Student: The target is a TIGR01244 family protein from Hyphomicrobiales, and the binder is a small designed protein of 85 residues.
The target's sequence: MDIKQIDDCFSTTGQIRPEQVEALAAEGYRLIVCNRPDGEDAGQPAFAEIAEAASKAGISAVHIPMTGAPTGAQVDALRNAMAGVDGKILGYCRSGARSQKIHAALND
The starting binder's sequence: MIRIEVSIKEDLSVLIEIKPDKDGYINIYVYAKYKGKKYRLIYFIATSKDSVAAILKMLFKRIAEYKGDKSREFYKLLKKAKKRQ

Backbone model:
């Protein structure tokens, strides 16, 4: 799993699997952000499967799917989900690129 | 807004709040309610009815386990939530 740290609390990665979530929680991640719409590839875990694994690990998970440049609604949803998180935040999509883009838009 | 409260035992329940917003996001808050105080355990955003249904089904299964043989795990979650708040 290739995690790219963007700032002190926000990192990005490609598609994660439910089995990896407990280890992420152990590493200090407290919020998982899925920027990938369900059904992009065969064998892709549904967001609900990641959400179940997050629940079992005691951490939160949010679905903010993106297909292009981030919208204001998507940025607002991310900002609100990150508010009050005491720990690390992991954004993912297919490659991490969309998650990097929405994070960059928080500074606008 | 939909509120669902399921008793675990005396003075202890799980409260699920489901709040759709204007942008089509469905916010799901999961609390432990212990001796009249709410402690946020988990937060989700979902974007489809299928995801909401899957999350709720999972949550009810976990609540049933917390009423039964996994109650210790529920108290661990509550302890963590108290520490964060």
């Amino acid at each position: 799993m290739d995690i790219k740290q963007i700032d002190d609390c926000f990192s990005t990665t490609g598609q994660i699997r439910p089995e990896q979530v407990e280890a992420l929680a152990a590493e200090g991640y407290r919020l998982i952000v899925c920027n990938r719409p369900d059904g992009e590839d065969a064998g892709q875990p549904a967001f609900a499967e990641i959400a179940e694994a997050a629940s079992k690990a005691g951490i939160s998970a949010v679905h903010i799917p993106m297909t292009g440049a981030p919208t204001g609604a998507q940025v607002d949803a991310l900002r609100n989900a990150m508010a009050g998180v005491d720990g690390k935040i992991l954004g993912y999509c297919r490659s991490g690129a969309r998650s990097q883009k929405i994070h960059a838009a928080l500074n606008d | 807004m939909i509120r669902i409260e399921v008793s675990i035992k005396e003075d202890l329940s799980v409260l699920i709040e489901i709040k759709p917003d204007k942008d089509g996001y469905i916010n799901i808050y999961v609390y432990a309610k212990y001796k009249g105080k709410k402690y946020r355990l988990i937060y989700f955003i979902a974007t489809s009815k299928d995801s909401v249904a899957a999350i709720l089904k999972m949550l009810f299964k976990r609540i049933a386990e917390y009423k039964g043989d996994k109650s210790r795990e529920f108290y661990k979650l509550l302890k963590k939530a108290k520490k964060r708040q």
Where on the target does the binder sit?

Tutor: On a patch with a strand at its centre, target residues S60 to H63. Helical residues flank it: F47, A48, A51, E52, S55 and K56 on one side, A73, Q74, D76, A77 and A81 on the other. Loop residues D38, G58, I59, I64 and P65 fill in the edges. The binder's strand 4 runs along the target strand, with the backbones of binder Y43 and I45 hydrogen-bonding to it. Binder helix 1 covers F47 to K56, and binder D23 and Y25 lie over A73, A77 and I64. The poses and the effects on binding are all model predictions, and no experiment has checked them.

Student: The starting design is the first incumbent, then. The first candidate is S51E. S51 is on binder helix 1 and makes only slight contact with target D38 and A48. Would one anticipate the S51E variant to bind the target less well than the incumbent?

Tutor: No; one would anticipate better binding, so E51 is carried forward. The modelled E51 rests against target F47 and H63 and hydrogen-bonds to H63, while binder T47 gives up its own hydrogen bond there. The likely reason is that a longer, polar side chain reaches a partner serine could not, which seems to outweigh having the acidic D38 nearby.

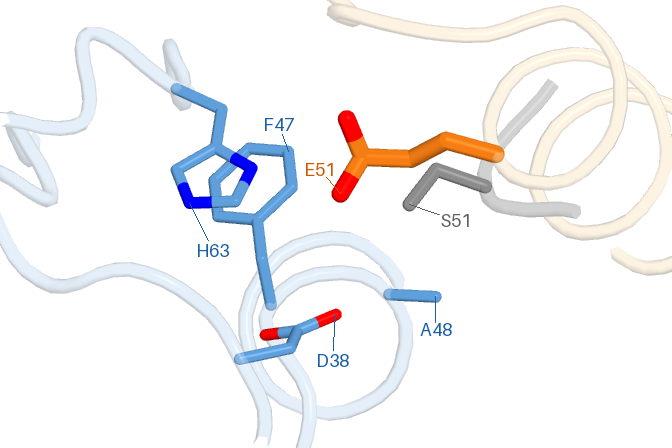
Close-up of S51E, with the old side chain in gray, the new one in orange and target residues D38, F47, A48 and H63 in blue. Here and below, any dashes link polar atoms that lie close in one sampled model; the text goes by what most predictions agree on, which may be fewer bonds.

Student: Next is E51L, at the same position. E51 now touches F47 and H63, hydrogen-bonds to H63 and sits near D38. Suppose E51L were present. Would this binder become a poorer binder of the target?

Tutor: Yes, a much poorer one by prediction, so E51 stays. L51 still contacts F47, A48 and H63, but leucine's side chain cannot hydrogen-bond, and that probably matters here. Binder T47 also loses its contact with H63, and binder R62 lets go of S55.

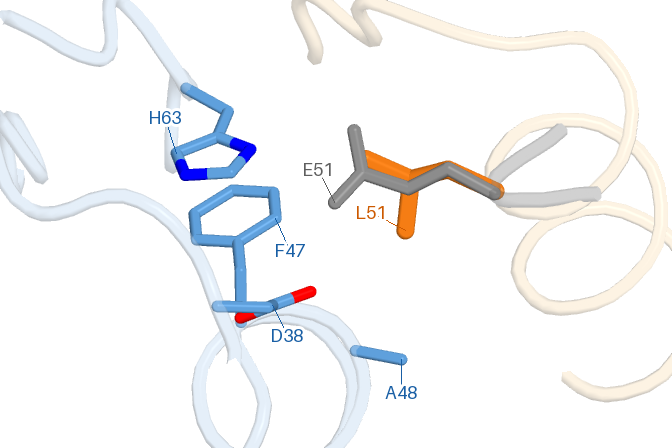
Close-up of E51L beside target residues D38, F47, A48 and H63.

Student: The third candidate pairs Y25F with I55W. Y25, on binder strand 3, lies against target I64 and A77; I55, on helix 1, just grazes F47 and A51. If both were adopted, would they be worth keeping for binding purposes?

Tutor: No, predicted binding declines sharply with them, and the incumbent is unchanged. The model finds no pose it trusts, so there are no new contacts to read. Tryptophan is much bulkier than isoleucine and may not fit, but the pair alone cannot say which replacement does the harm.

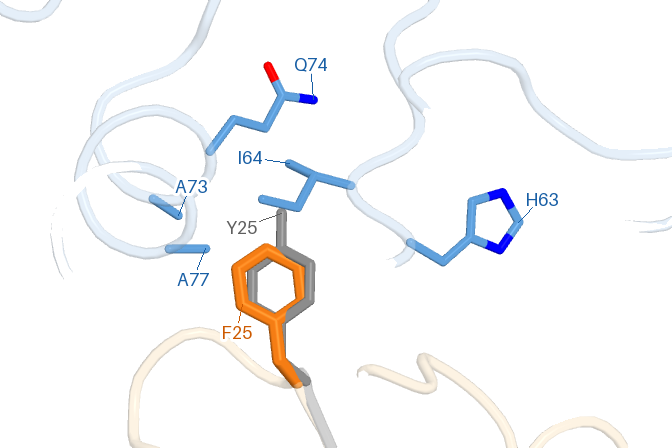
Close-up of Y25F, laid onto the earlier design's pose, near target residues H63, I64, A73, Q74 and A77.

Student: Now T47L with L59N. T47, in a binder loop, touches target H63 and P65, and L59, on helix 1, only brushes S55. Where does this variant land relative to the incumbent?

Tutor: On par, as predicted, so neither replacement is adopted. L47 keeps the contacts with H63 and P65, and N59 gains a hydrogen bond to S55. Binder R62 loses its own hydrogen bond to S55, so one polar contact may simply be standing in for another.

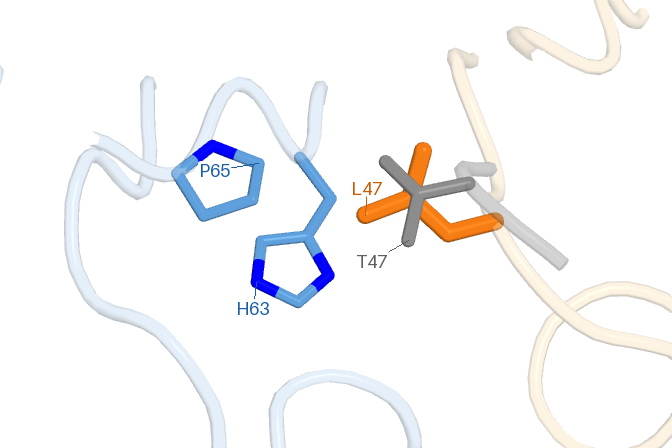
Close-up of T47L beside target residues H63 and P65.

Student: D23Y comes with Y43F. D23, in a loop, contacts target A73. Y43, on strand 4, touches V62 and A81 while its backbone bonds to S60 and A61. Does the pair favour binding or disfavour it?

Tutor: Neither, it seems; the predicted binding is about level and the incumbent remains. Y23 keeps A73 and adds a hydrogen bond to D76, whereas binder R62 loses its contacts with S55. F43 keeps every contact Y43 had. The backbone bonds do not depend on the side chain, and the tyrosine's hydroxyl had no partner on the target, so its removal probably costs little.

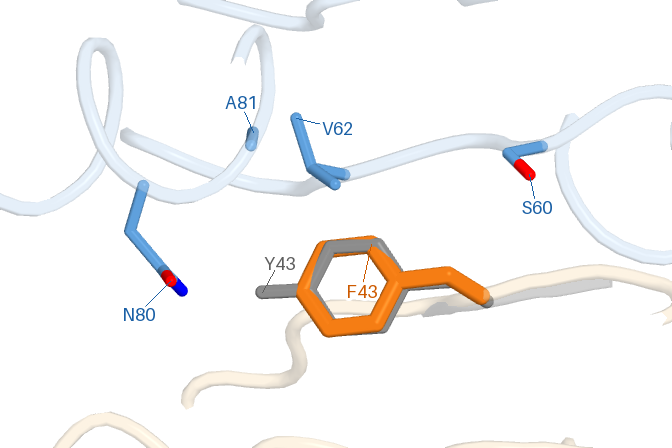
Close-up of Y43F beside target residues S60, V62, N80 and A81.

Student: D23H and Y25E arrive together. In the incumbent, D23 sits on target A73, and Y25 on I64 and A77. Is this binder a worse binder after the pair than the incumbent is?

Tutor: Yes, it is predicted to bind far worse, and the incumbent holds. Again there is no pose to trust. A plausible culprit is the negative charge at position 25, next to the greasy I64 and A77, but D23H was changed too and may share the blame.

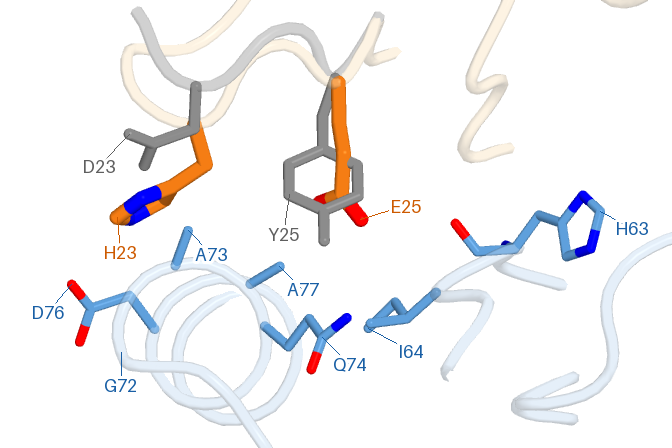
Close-up of Y25E and D23H, laid onto the earlier design's pose, near target residues H63, I64, G72, A73, Q74, D76 and A77.

Student: I42M with Y43L is next, both on strand 4. I42 touches target S55, G58 and I59; Y43 has the contacts we just described. Would one anticipate this variant to bind the target less well than the incumbent?

Tutor: No; better binding is anticipated, and both replacements are carried forward with E51. M42 keeps S55 and G58 but drops I59, and L43 retains all of Y43's contacts, backbone bonds included. Nearby, binder F44 gains S55 and binder L77 gains G58, while R62 loses S55. These shifts are mixed and don't clearly explain the gain, nor can it be assigned to one replacement.

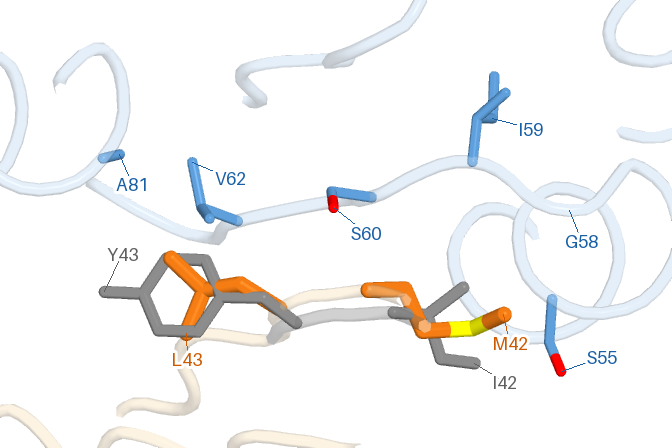
Close-up of Y43L and I42M beside target residues S55, G58, I59, S60, V62 and A81.

Student: Against that new incumbent, take D11N with M58I. D11 is in a loop with no steady contact; M58, on helix 1, covers target A51, E52 and S55. Suppose both were present. Would this binder become a poorer binder of the target?

Tutor: No, about as good as before, by prediction, and the incumbent stands. N11 still touches nothing steadily. I58 keeps only E52, so the contacts at A51 and S55 appear to be worth little.

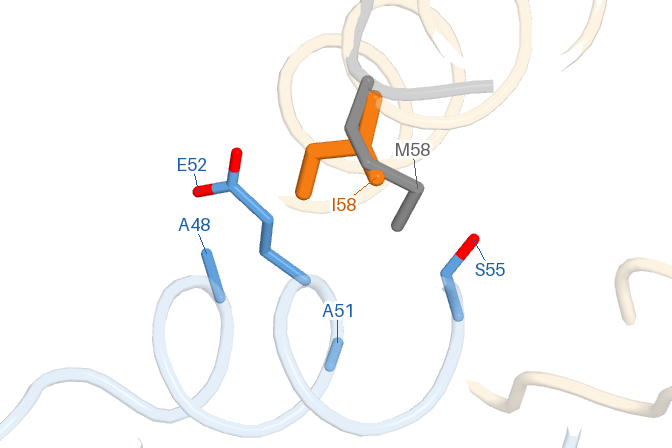
Close-up of M58I beside target residues A48, A51, E52 and S55.

Student: Y25F returns, now with Y75E. Y25 still rests on target I64 and A77, and Y75, on helix 2, has no steady contact. If they were adopted, would they be worth keeping for binding purposes?

Tutor: Not especially; predicted binding barely changes, so neither is kept. F25 touches A73 and Q74 as well as I64 and A77, and E75 stays clear of the target. Phenylalanine is still a large aromatic, which probably suits this greasy spot as well as tyrosine does.

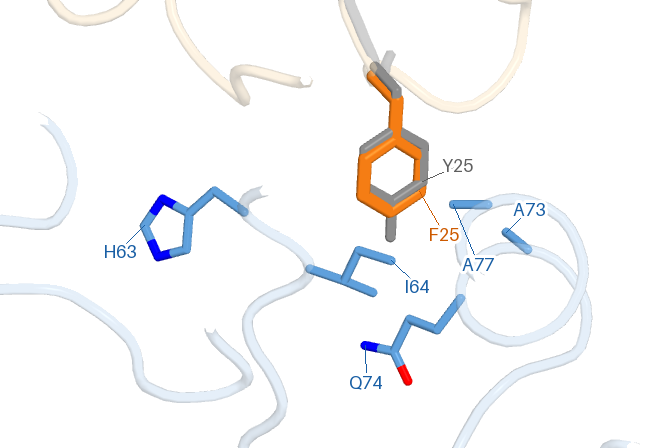
Close-up of Y25F beside target residues H63, I64, A73, Q74 and A77.

Student: What about Y25F with K80R? K80, on binder helix 2, makes no steady contact. Where does the variant land relative to the incumbent?

Tutor: On par, in the model's estimate, and the incumbent is retained. F25 makes the same four contacts. The R80 side chain hydrogen-bonds to the backbone of target G58 but comes close to target R30, and that crowding of positive charges may cancel the benefit.

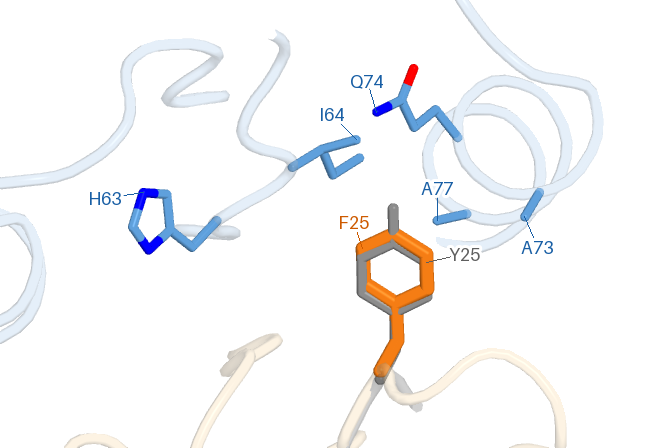
Close-up of Y25F, from the variant that also carries K80R, beside target residues H63, I64, A73, Q74 and A77.

Student: M58I is next, by itself, replacing a methionine that touches target A51, E52 and S55. Does M58I favour binding or disfavour it?

Tutor: Neither, it seems, on the predictions, and M58 stays. I58 again holds only E52, and binder M42 loses S55. Both side chains are greasy and of similar size, which may be why the swap is tolerated.

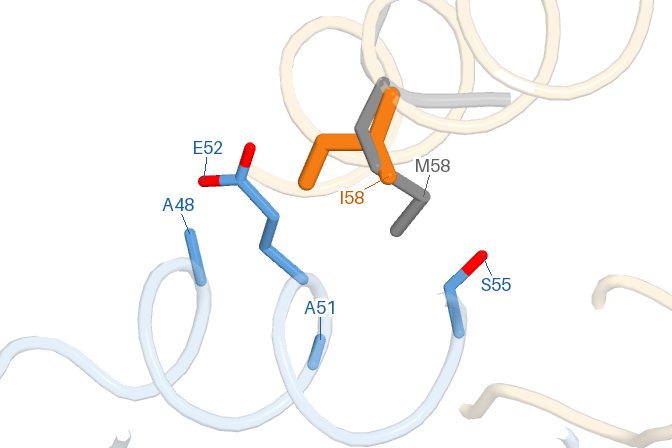
Close-up of M58I as a single replacement, beside target residues A48, A51, E52 and S55.

Student: Then N27Y with M58I. N27, on strand 3, has no steady contact, and M58 is as before. Is this binder a worse binder after the pair than the incumbent is?

Tutor: No, it is expected to bind about the same, so the incumbent is unchanged. Y27 reaches target N80, with both a hydrogen bond and side-chain contact, and I58 keeps E52 alone. The new contact brings no predicted gain, and the contacts don't show why.

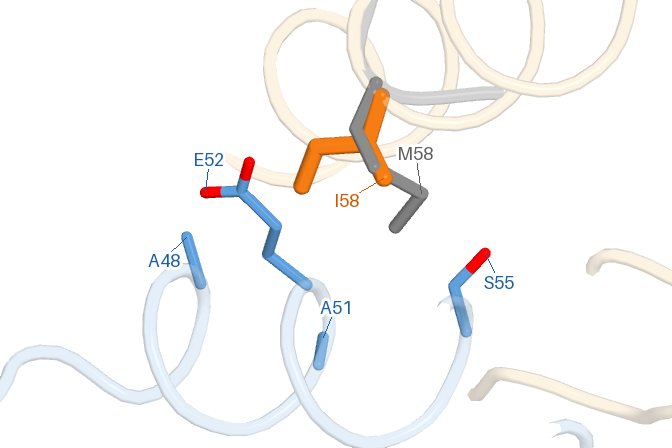
Close-up of M58I, from the variant that also carries N27Y, beside target residues A48, A51, E52 and S55.

Student: L77R is a single replacement on helix 2, where L77 rests on target G58. Would one anticipate the L77R variant to bind the target less well than the incumbent?

Tutor: Yes, the model predicts weaker binding, and L77 remains. R77 only skims A57 and G58, though binder M42 picks up I59. A long charged side chain probably makes a poor substitute for a compact greasy one here.

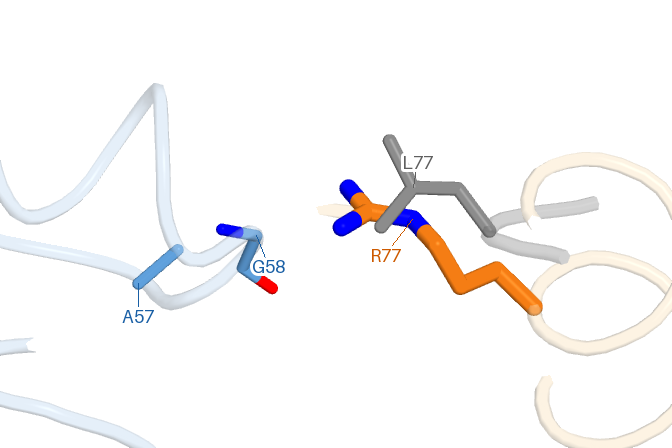
Close-up of L77R beside target residues A57 and G58.

Student: D23Y is back, with M58I. D23 touches target A73 but lies near D76, another acid. Suppose both were present. Would this binder become a poorer binder of the target?

Tutor: No, about as good as before, the model suggests, and the incumbent holds. Y23 contacts A73 and D76 and hydrogen-bonds to D76, while I58 keeps just E52. Removing the clash of like charges may help a little, but no net gain is predicted.

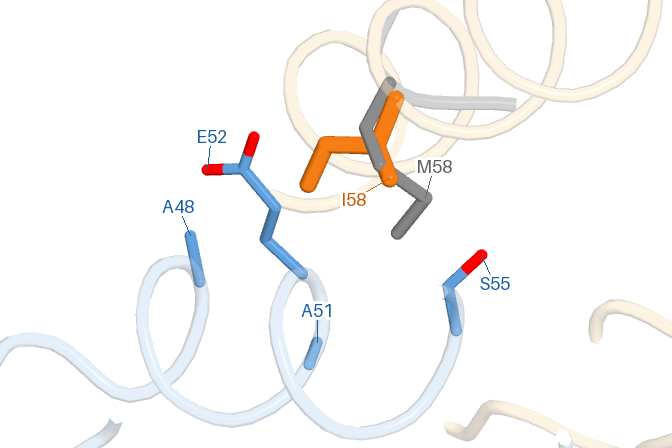
Close-up of M58I, from the variant that also carries D23Y, beside target residues A48, A51, E52 and S55.

Student: Y25F on its own, then, with Y25 against target I64 and A77. If Y25F were adopted, would it be worth keeping for binding purposes?

Tutor: Not especially; predicted binding barely changes, and Y25 stays. F25 spreads over I64, A73, Q74 and A77, so the hydroxyl seems dispensable. This also shifts suspicion for the earlier failure of Y25F with I55W towards I55W, though that pair was tried on an earlier incumbent.

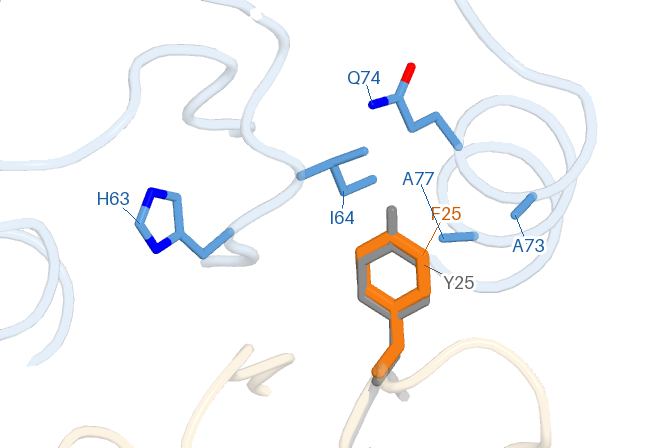
Close-up of Y25F as a single replacement, beside target residues H63, I64, A73, Q74 and A77.

Student: Now F44T with L77V. F44, on strand 4, touches target A51, S55 and A61; L77 touches G58. Where does the variant land relative to the incumbent?

Tutor: Far below it, by prediction. The T44 side chain hydrogen-bonds to the backbone of H63 but loses all three of F44's contacts, and V77 reaches nothing steadily. Binder M42 also loses G58, and L43 loses V62. Shrinking two greasy side chains probably opens up the interface, though their shares can't be separated.

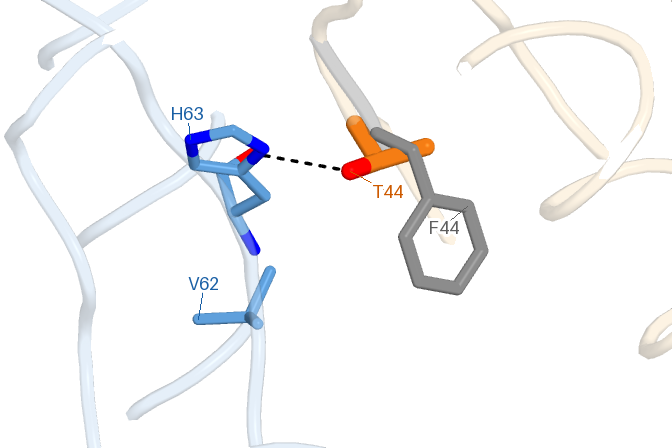
Close-up of F44T, with the old binder laid onto the new pose, beside target residues V62 and H63.

Student: So which design is the overall best?

Tutor: The starting design with S51E, I42M and Y43L, which is predicted to bind better than the start.
The final sequence: MIRIEVSIKEDLSVLIEIKPDKDGYINIYVYAKYKGKKYRLMLFIATSKDEVAAILKMLFKRIAEYKGDKSREFYKLLKKAKKRQ

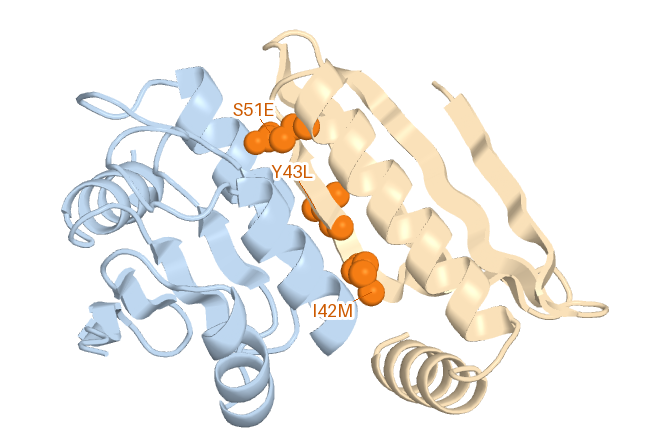
The whole final complex, with the target in pale blue, the binder in pale orange and the side chains that differ from the start as orange spheres.

Student: What does this target want from a binder?

Tutor: The predictions favor a strand laid along target S60 to H63, held by the backbones of binder positions 43 and 45, with greasy side chains around it. At 43, leucine and phenylalanine both keep tyrosine's contacts; leucine was in the better design, but alongside M42. Position 44 appears to want its large aromatic, and 77 its leucine: arginine there is predicted to weaken binding, while the F44T and L77V losses came together.

Position 51 wants a side chain that can reach and hydrogen-bond to target H63. Glutamate is favored over both serine and leucine, even with D38 close by. Position 25 accepts tyrosine or phenylalanine, and a charge there looks risky, though that evidence is shared with D23H. Position 58 takes methionine or isoleucine equally well, and 23 tolerates tyrosine.

What to avoid, then, is charge over the greasy contacts, small side chains where large ones fill space, and probably extra bulk at 55. Nor should a new contact be taken as a gain in itself: several here came with no predicted improvement.